# Designing a minibinder against a bacterial Xcc1710-like protein

The target was a bacterial Xcc1710-like domain-containing protein.

Target sequence: MKFAEDNNKDQYQITAYDDDSVHVNDKAFNKGFIVMPKHFIHDWQPQHYADLHVTDLDILFNLKPSVILLGTGAKQIFPPKEIYLAFVKSGIGFEIMDTQAACRTFNILMSEDRNVAAAMFIS

Starting minibinder: GRSYEELTPEEQKLRDGVLKRIELRKEFREKVPKLPKKKQEEKLDQLYELEKKIFEDAVKEGLGPGDIPVSELIAFIKSIQ

A model of the two together, with the target as the first chain:
């Protein structure tokens, strides 16, 4: 008997969340991060949503996700024009939502085996 | 998920707004690259202002994309790829 520990053990999952933090594989994070099924960037330069700059997005786009969720923190905040246009020009499907909604959506897309990337800000 | 008629008026407005944003991005991907570069920048500016307004109008109602049924959100996300 073999448990399915190979791929499931290597995937990143959002395991809990509240207004102060998001847990990735049971570890709490409270600053900007990028998570995908097979990649986790917890030392992403922008720590807060207001700190996000166009050049910070290159690492996200270079991972070539099939869809991007932008979690804007506790409130739904439409990005500045230059950030929005970078997402459009990338050609990658994306949506902007508060971070708790992004957590729920990420988990559902993961359960459907999508190569989703979530760029999450807590504040 | 729920049928359109089962949604509250606020949920219907959110869903319609999300679908409109999908439609705008689809038109951008299919038509705008065929235009001269100056015209492309004008269309990008117009897309930003329209999407921002649709998004912010929904936020005034206390709603965002995460408040629509998950199956419809997934269909939306797939459609903009």
């Amino acid at each position: 008997m073999k448990f399915a520990e190979d791929n499931n053990k290597d995937q990143y999952q959002i395991t809990a969340y509240d207004d102060d933090s998001v847990h990735v594989n049971d570890k709490a994070f409270n600053k900007g991060f990028i998570v995908m099924p097979k990649h986790f960037i917890h030392d992403w330069q922008p720590q807060h949503y207001a700190d996000l700059h166009v050049t910070d997005l290159d690492i996200l786009f270079n991972l070539k996700p099939s869809v991007i969720l932008l979690g804007t923190g506790a409130k739904q905040i439409f990005p500045p024009k230059e950030i929005y246009l970078a997402f459009v020009k990338s050609g990658i499907g994306f949506e902007i939502m508060d971070t708790q909604a992004a957590c729920r959506t990420f988990n559902i897309l993961m359960s459907e085996d999508r190569n989703v990337a979530a760029a999450m800000f807590i504040s | 998920g729920r049928s359109y008629e089962e949604l509250t008026p606020e949920e219907q407005k959110l869903r319609d707004g999300v679908l409109k944003r999908i439609e705008l991005r689809k038109e951008f991907r299919e038509k705008v690259p065929k235009l001269p570069k100056k015209k492309q920048e004008e269309k990008l500016d117009q897309l930003y202002e329209l999407e921002k307004k649709i998004f912010e109008d929904a936020v005034k109602e206390g709603l965002g994309p995460g408040d629509i049924p998950v199956s419809e959100l997934i269909a939306f996300i797939k459609s903009i790829q």

All structures and binding effects described here were computed, not measured.

## Helix 2 and the surface around target Phe78

The first mutant changed binder glycine 1 to serine and valine 59 to proline, and was predicted to boost binding. Ser1 made no steady contact, while Pro59 traded valine's packing against target Gln76 for a backbone hydrogen bond. The pose shifted, and binder Gly62 reached target Asp98. Neither replacement could be credited alone, and both entered the incumbent, the best design so far.

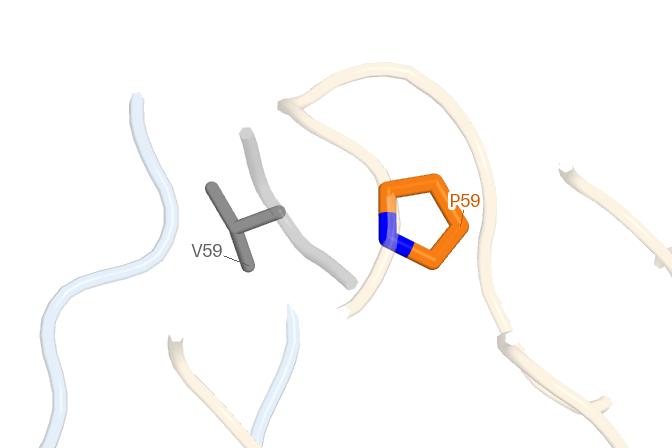
Valine 59 to proline, with the old binder laid onto the new pose; close-ups show old side chains gray, new ones orange and any nearby target residues blue. The close-ups each come from a single predicted structure, whose polar contacts are dashed; the discussion ignores those that don't recur across predictions.

Changing leucine 19 to methionine and phenylalanine 55 to lysine was predicted to diminish binding. Position 19, in helix 1, stayed out of contact. Lys55 kept the packing on target Phe78 and added a salt bridge to Glu95, but hydrogen-bonded to Gln76 and Ile96 where the ring had packed. In this setting, the polar gains may not have repaid the lost packing.

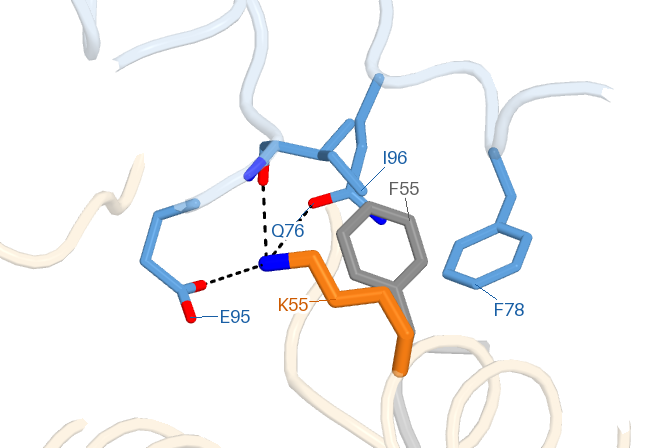
Phenylalanine 55 to lysine, with target Gln76, Phe78, Glu95 and Ile96.

Tyrosine 48 to glycine, paired with phenylalanine 76 to methionine, also diminished predicted binding. Tyr48 had lain against target Phe78, Pro80, Lys81 and Tyr84, a surface that glycine hardly reached. Met76, in helix 3, picked up target Glu95. The missing ring was a plausible cause, though it was not tested alone.

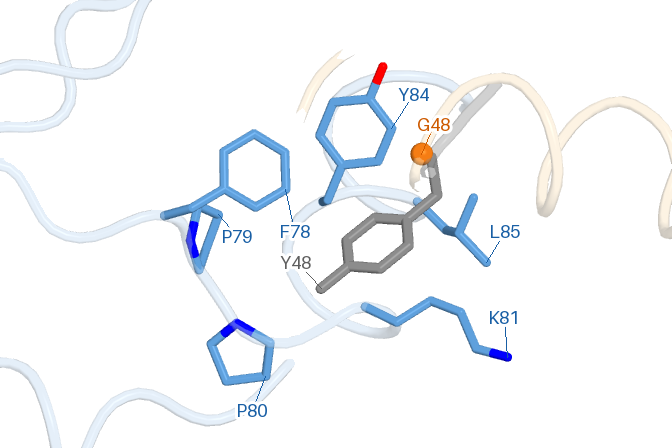
Tyrosine 48 to glycine, with target Phe78 through Lys81, Tyr84 and Leu85.

Phenylalanine 55 to tyrosine was predicted to boost binding greatly. The ring still rested on target Phe78 and Ile96, exchanged Gln76 for Tyr84, and now hydrogen-bonded to Glu95 and the Ile96 backbone. Tyrosine apparently suited this spot by supplying packing and a polar tip together. This mutant became the incumbent.

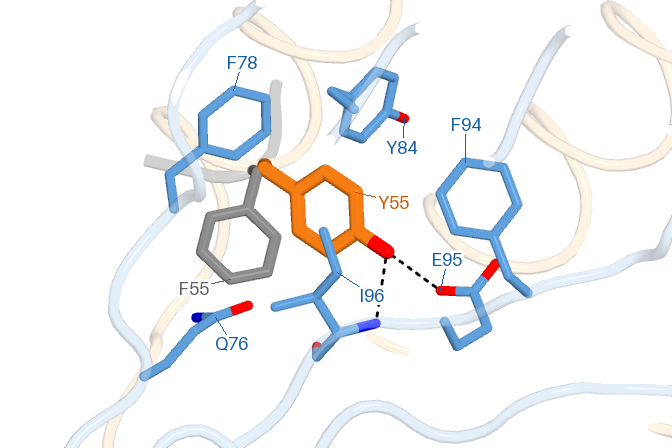
Phenylalanine 55 to tyrosine, with target Gln76, Phe78, Tyr84 and Phe94 through Ile96.

## The loop and the three helices

Next came leucine 63 to asparagine with phenylalanine 76 to methionine, which sharply diminished predicted binding. Either residue at loop position 63 only grazed the target. Binder Phe76, however, had by now settled against target Val67 and Leu109, and methionine lost that hydrophobic contact as the pose shifted.

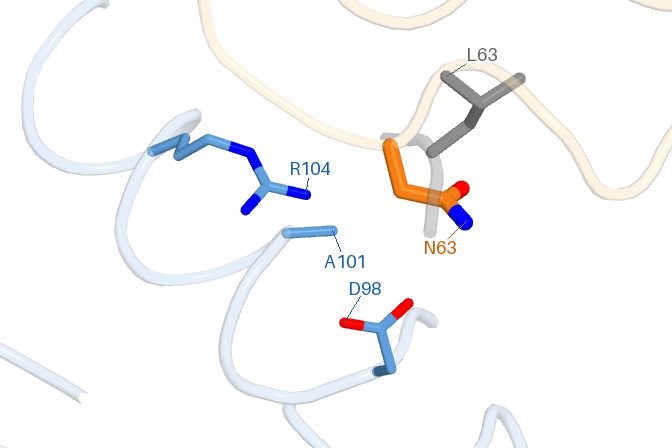
Leucine 63 to asparagine, with target Asp98, Ala101 and Arg104.

On its own, leucine 19 to methionine left predicted binding about the same. Neither side chain steadily touched the target, which suggested that Lys55 had driven the earlier paired result. The incumbent kept leucine.

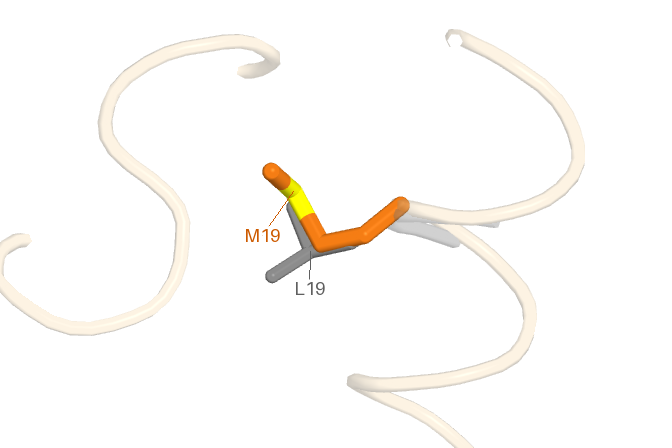
Leucine 19 to methionine, with no target residue close enough to draw.

Tyrosine 48 to phenylalanine made no appreciable difference to predicted binding and was not adopted. Both rings packed against target Phe78, Lys81, Tyr84 and Leu85, so the hydroxyl seemed dispensable here.

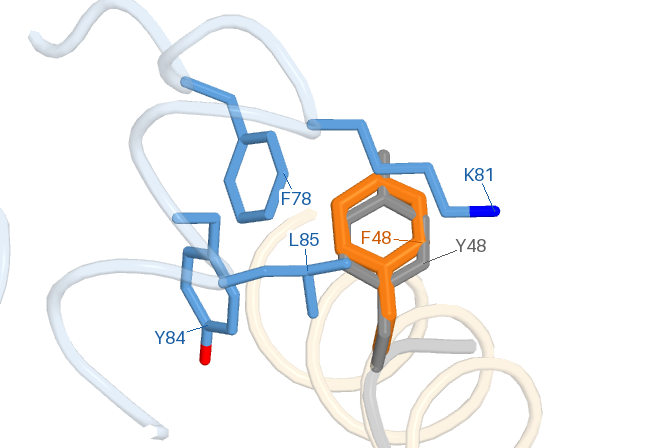
Tyrosine 48 to phenylalanine, with target Phe78, Lys81, Tyr84 and Leu85.

In helix 3, serine 71 to aspartate was predicted to diminish binding. Neither residue made steady contact, so local interactions did not explain the result. Elsewhere, binder Arg25 and Tyr55 lost their hold on target Tyr84.

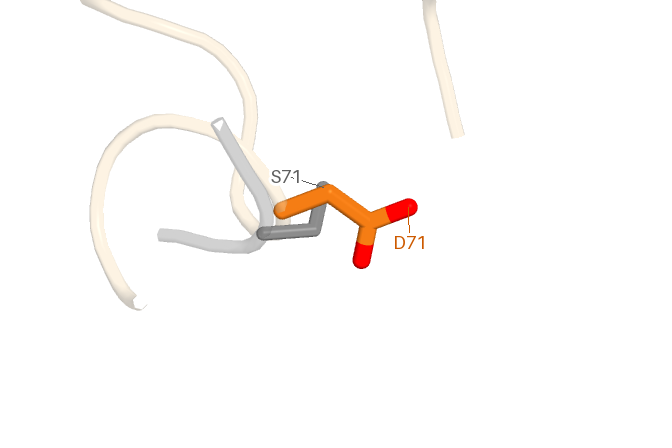
Serine 71 to aspartate, with no target residue close enough to draw.

Predicted binding was greatly diminished by valine 18 to tyrosine with leucine 44 to valine. Tyr18 packed on target Glu95 as valine had. Leu44 had spanned target Leu85, Val88 and Lys89, whereas the shorter valine reached only Leu85. Lost reach may have mattered, as may the added bulk at 18.

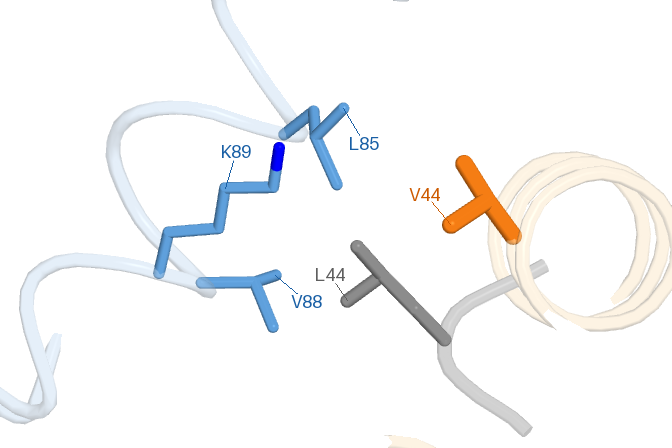
Leucine 44 to valine, with target Leu85, Val88 and Lys89.

Two loop replacements, leucine 63 to phenylalanine and aspartate 67 to glutamate, were predicted to diminish binding severely. The pose moved, leaving neither new residue in steady contact. Glutamate preserved the charge but not the salt bridge from binder Asp67 to target Arg104, a reminder that such pairs also depend on geometry.

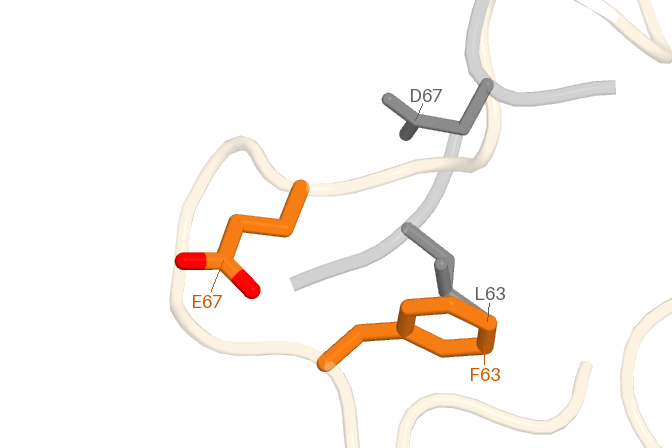
Leucine 63 to phenylalanine and aspartate 67 to glutamate, with the old binder laid onto the new pose.

Arginine 21 to glutamine, together with phenylalanine 76 to leucine, greatly diminished predicted binding. Neutral glutamine gave up the salt bridge to target Glu95, and leucine lost the ring's packing on target Val67 and Leu109. The pose shifted, and either loss could have contributed.

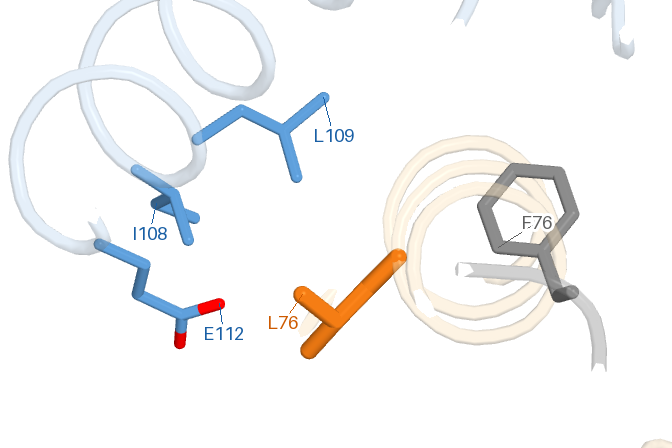
Phenylalanine 76 to leucine, with the old binder laid onto the new pose and target Ile108, Leu109 and Glu112.

The mutant carrying leucine 44 to tyrosine and glycine 62 to asparagine was predicted to diminish binding steeply. Tyr44 kept target Leu85 and Lys89 but missed Val88. In the shifted pose, Asn62 lacked glycine's backbone hydrogen bonds to target Asp98 and Arg104. Glycine permits backbone angles that other residues adopt less easily, which this loop may have needed.

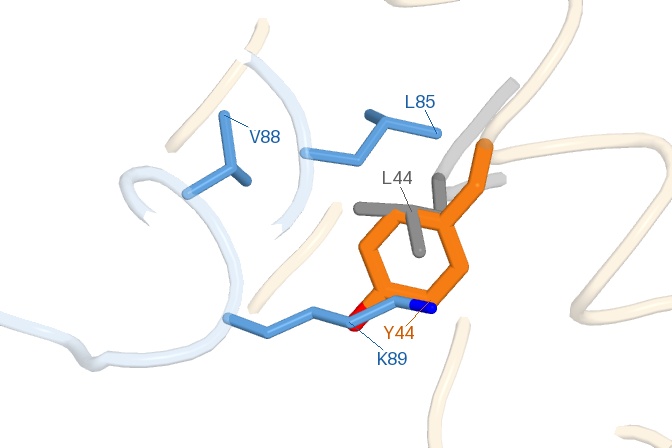
Leucine 44 to tyrosine, with target Leu85, Val88 and Lys89.

Glutamate 56 to glutamine left predicted binding essentially unchanged, and the incumbent stood. This helix 2 position made no steady target contact, with or without its charge.

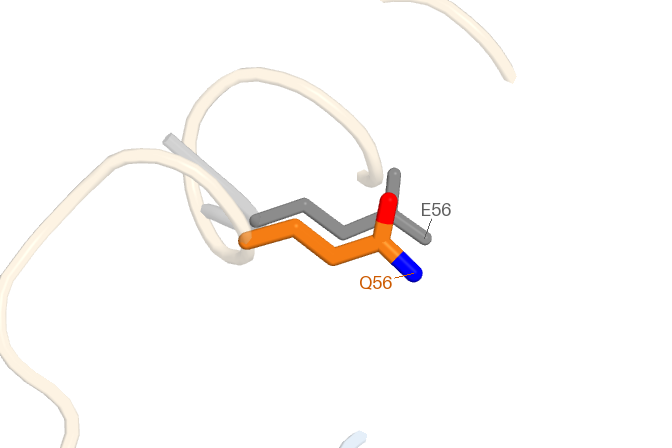
Glutamate 56 to glutamine, with no target residue close enough to draw.

## Around the strand bearing target Glu95

Combining arginine 25 to methionine with lysine 60 to leucine strongly diminished predicted binding. Arg25, in helix 1, had formed a salt bridge with target Glu95 and hydrogen bonds to Tyr84 and the Phe94 backbone. Methionine offered only packing, on target Val88 and Phe94. Leu60 reached target Met97 and made a backbone hydrogen bond to Gln76 as the pose shifted, but these gains apparently fell short.

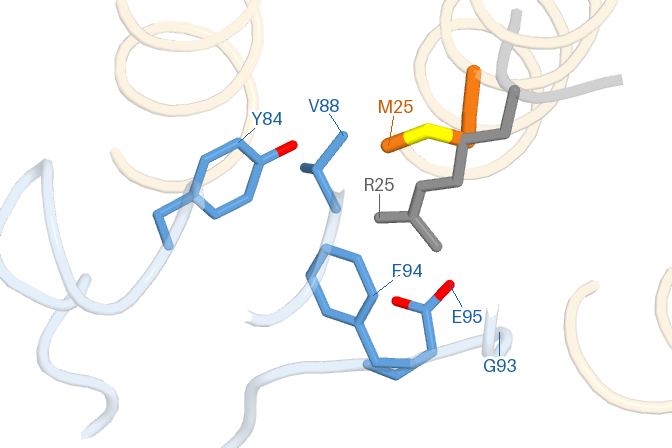
Arginine 25 to methionine, with target Tyr84, Val88 and Gly93 through Glu95.

Arginine 21 to lysine was predicted to diminish binding greatly. Lysine retained the salt bridge to target Glu95, but binder Arg25 lost its own, and binder Phe76 slipped off target Leu109. Charge alone seemed insufficient; arginine's longer, forked side chain may have helped position its neighbors.

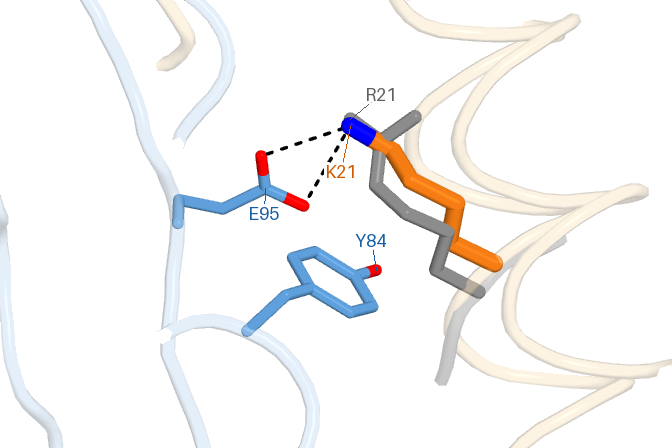
Arginine 21 to lysine, with target Tyr84 and Glu95.

With lysine 60 to phenylalanine, predicted binding was diminished. Position 60 left target Gln76 to pack on Glu95 and Met97 and form a backbone hydrogen bond with Asp98. Meanwhile, binder Leu44, Tyr48 and Phe76 each lost packing, perhaps outweighing the local gain.

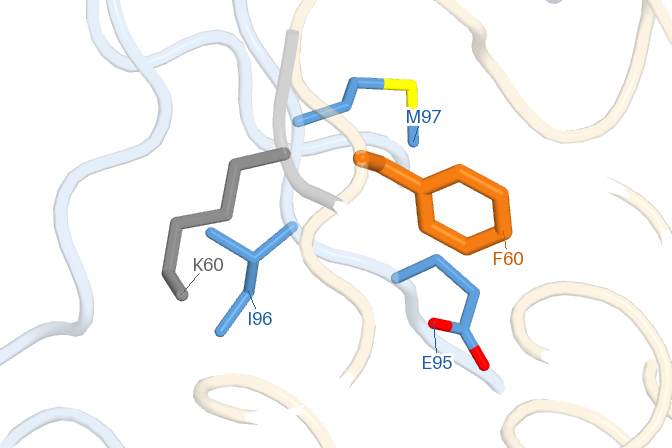
Lysine 60 to phenylalanine, with the old binder laid onto the new pose and target Glu95, Ile96 and Met97.

## Helix 2, its adjoining loop and the N-terminus

Tyrosine 48 to tryptophan plus glycine 62 to alanine was predicted to diminish binding heavily. Tryptophan covered much the same patch, losing target Leu85 but hydrogen-bonding to the Pro79 backbone. Like asparagine before it, Ala62 lost the bonds to target Asp98 and Arg104 in a shifted pose. That pointed toward the glycine without clearing the larger ring.

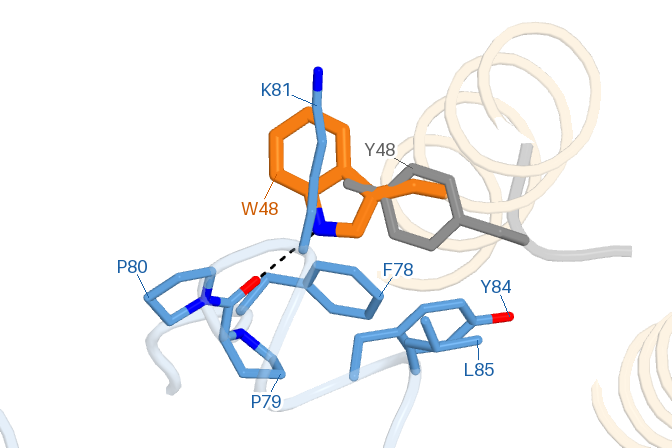
Tyrosine 48 to tryptophan, with target Phe78 through Lys81, Tyr84 and Leu85.

Tyrosine 55 to lysine and glutamate 61 to lysine together were predicted to boost binding, and both joined the incumbent. Lys55 packed on target Gln76 and Phe78, hydrogen-bonded to Gln76 and the Ile96 backbone, and formed a salt bridge with Glu95. Lys61 made no steady contact, where glutamate had brushed target Asp98. The pose shifted, bringing binder Leu7 and Glu11 onto target Ile108, and binder Leu14 onto Thr105. Since Lys55 had made similar contacts in an earlier, unfavorable mutant, the gain may have depended on its partner replacement or the new pose.

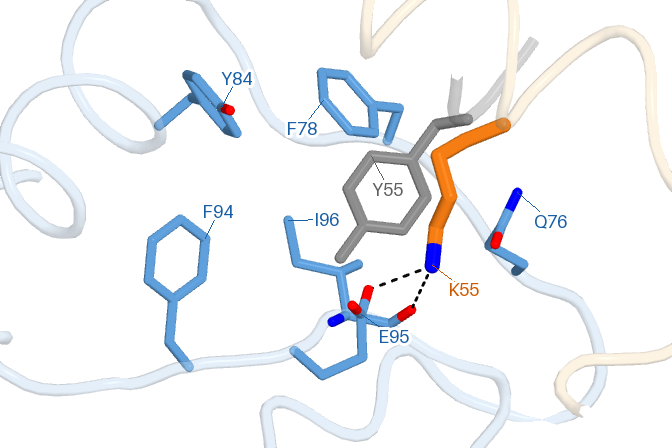
Tyrosine 55 to lysine, with target Gln76, Phe78, Tyr84 and Phe94 through Ile96.

Serine 1 to glycine with arginine 2 to lysine had little effect on predicted binding, and neither was kept. Position 1 only skimmed the target. Position 2 lost some packing but retained its hydrogen bond to target Ser111, which ran between backbones and so needed no particular side chain.

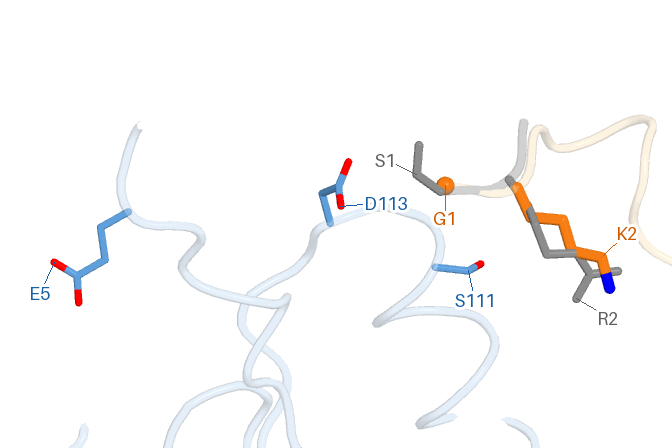
Arginine 2 to lysine and serine 1 to glycine, with target Glu5, Ser111 and Asp113.

## What this target wants

The best design carried Ser1, Lys55, Pro59 and Lys61. It had a confidently modelled interface and was predicted to bind far better than the starting minibinder.

Final sequence: SRSYEELTPEEQKLRDGVLKRIELRKEFREKVPKLPKKKQEEKLDQLYELEKKIKEDAPKKGLGPGDIPVSELIAFIKSIQ

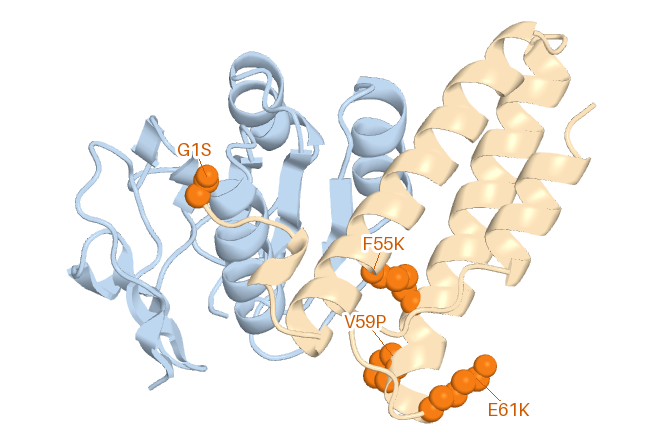
The final complex, with the target pale blue, the binder pale orange and side chains that differ from the start as orange spheres.

The predictions favored an aromatic ring at binder position 48, tyrosine or phenylalanine, against target Phe78, Lys81 and Tyr84, with leucine at 44 beside target Leu85. Around target Glu95, they favored arginines at 21 and 25. Position 55 did best with a side chain that could pack on target Phe78 while offering a polar tip to Glu95: tyrosine, or lysine when accompanied by Lys61. In the final pose, binder Leu14, Arg15, Val18 and Leu19 also lay along the target helix bearing Thr105, Ile108 and Leu109, though no replacement probed them in that arrangement.

The predictions argued against lysine at 21, aspartate at 71 and phenylalanine at 60, each tested alone. Paired replacements gave weaker grounds for keeping Gly62, Leu63, Asp67 and Phe76, and for not stripping the ring from 48. Even keeping a charge or adding local contacts could diminish predicted binding, so the fit of the whole interface appeared to matter most.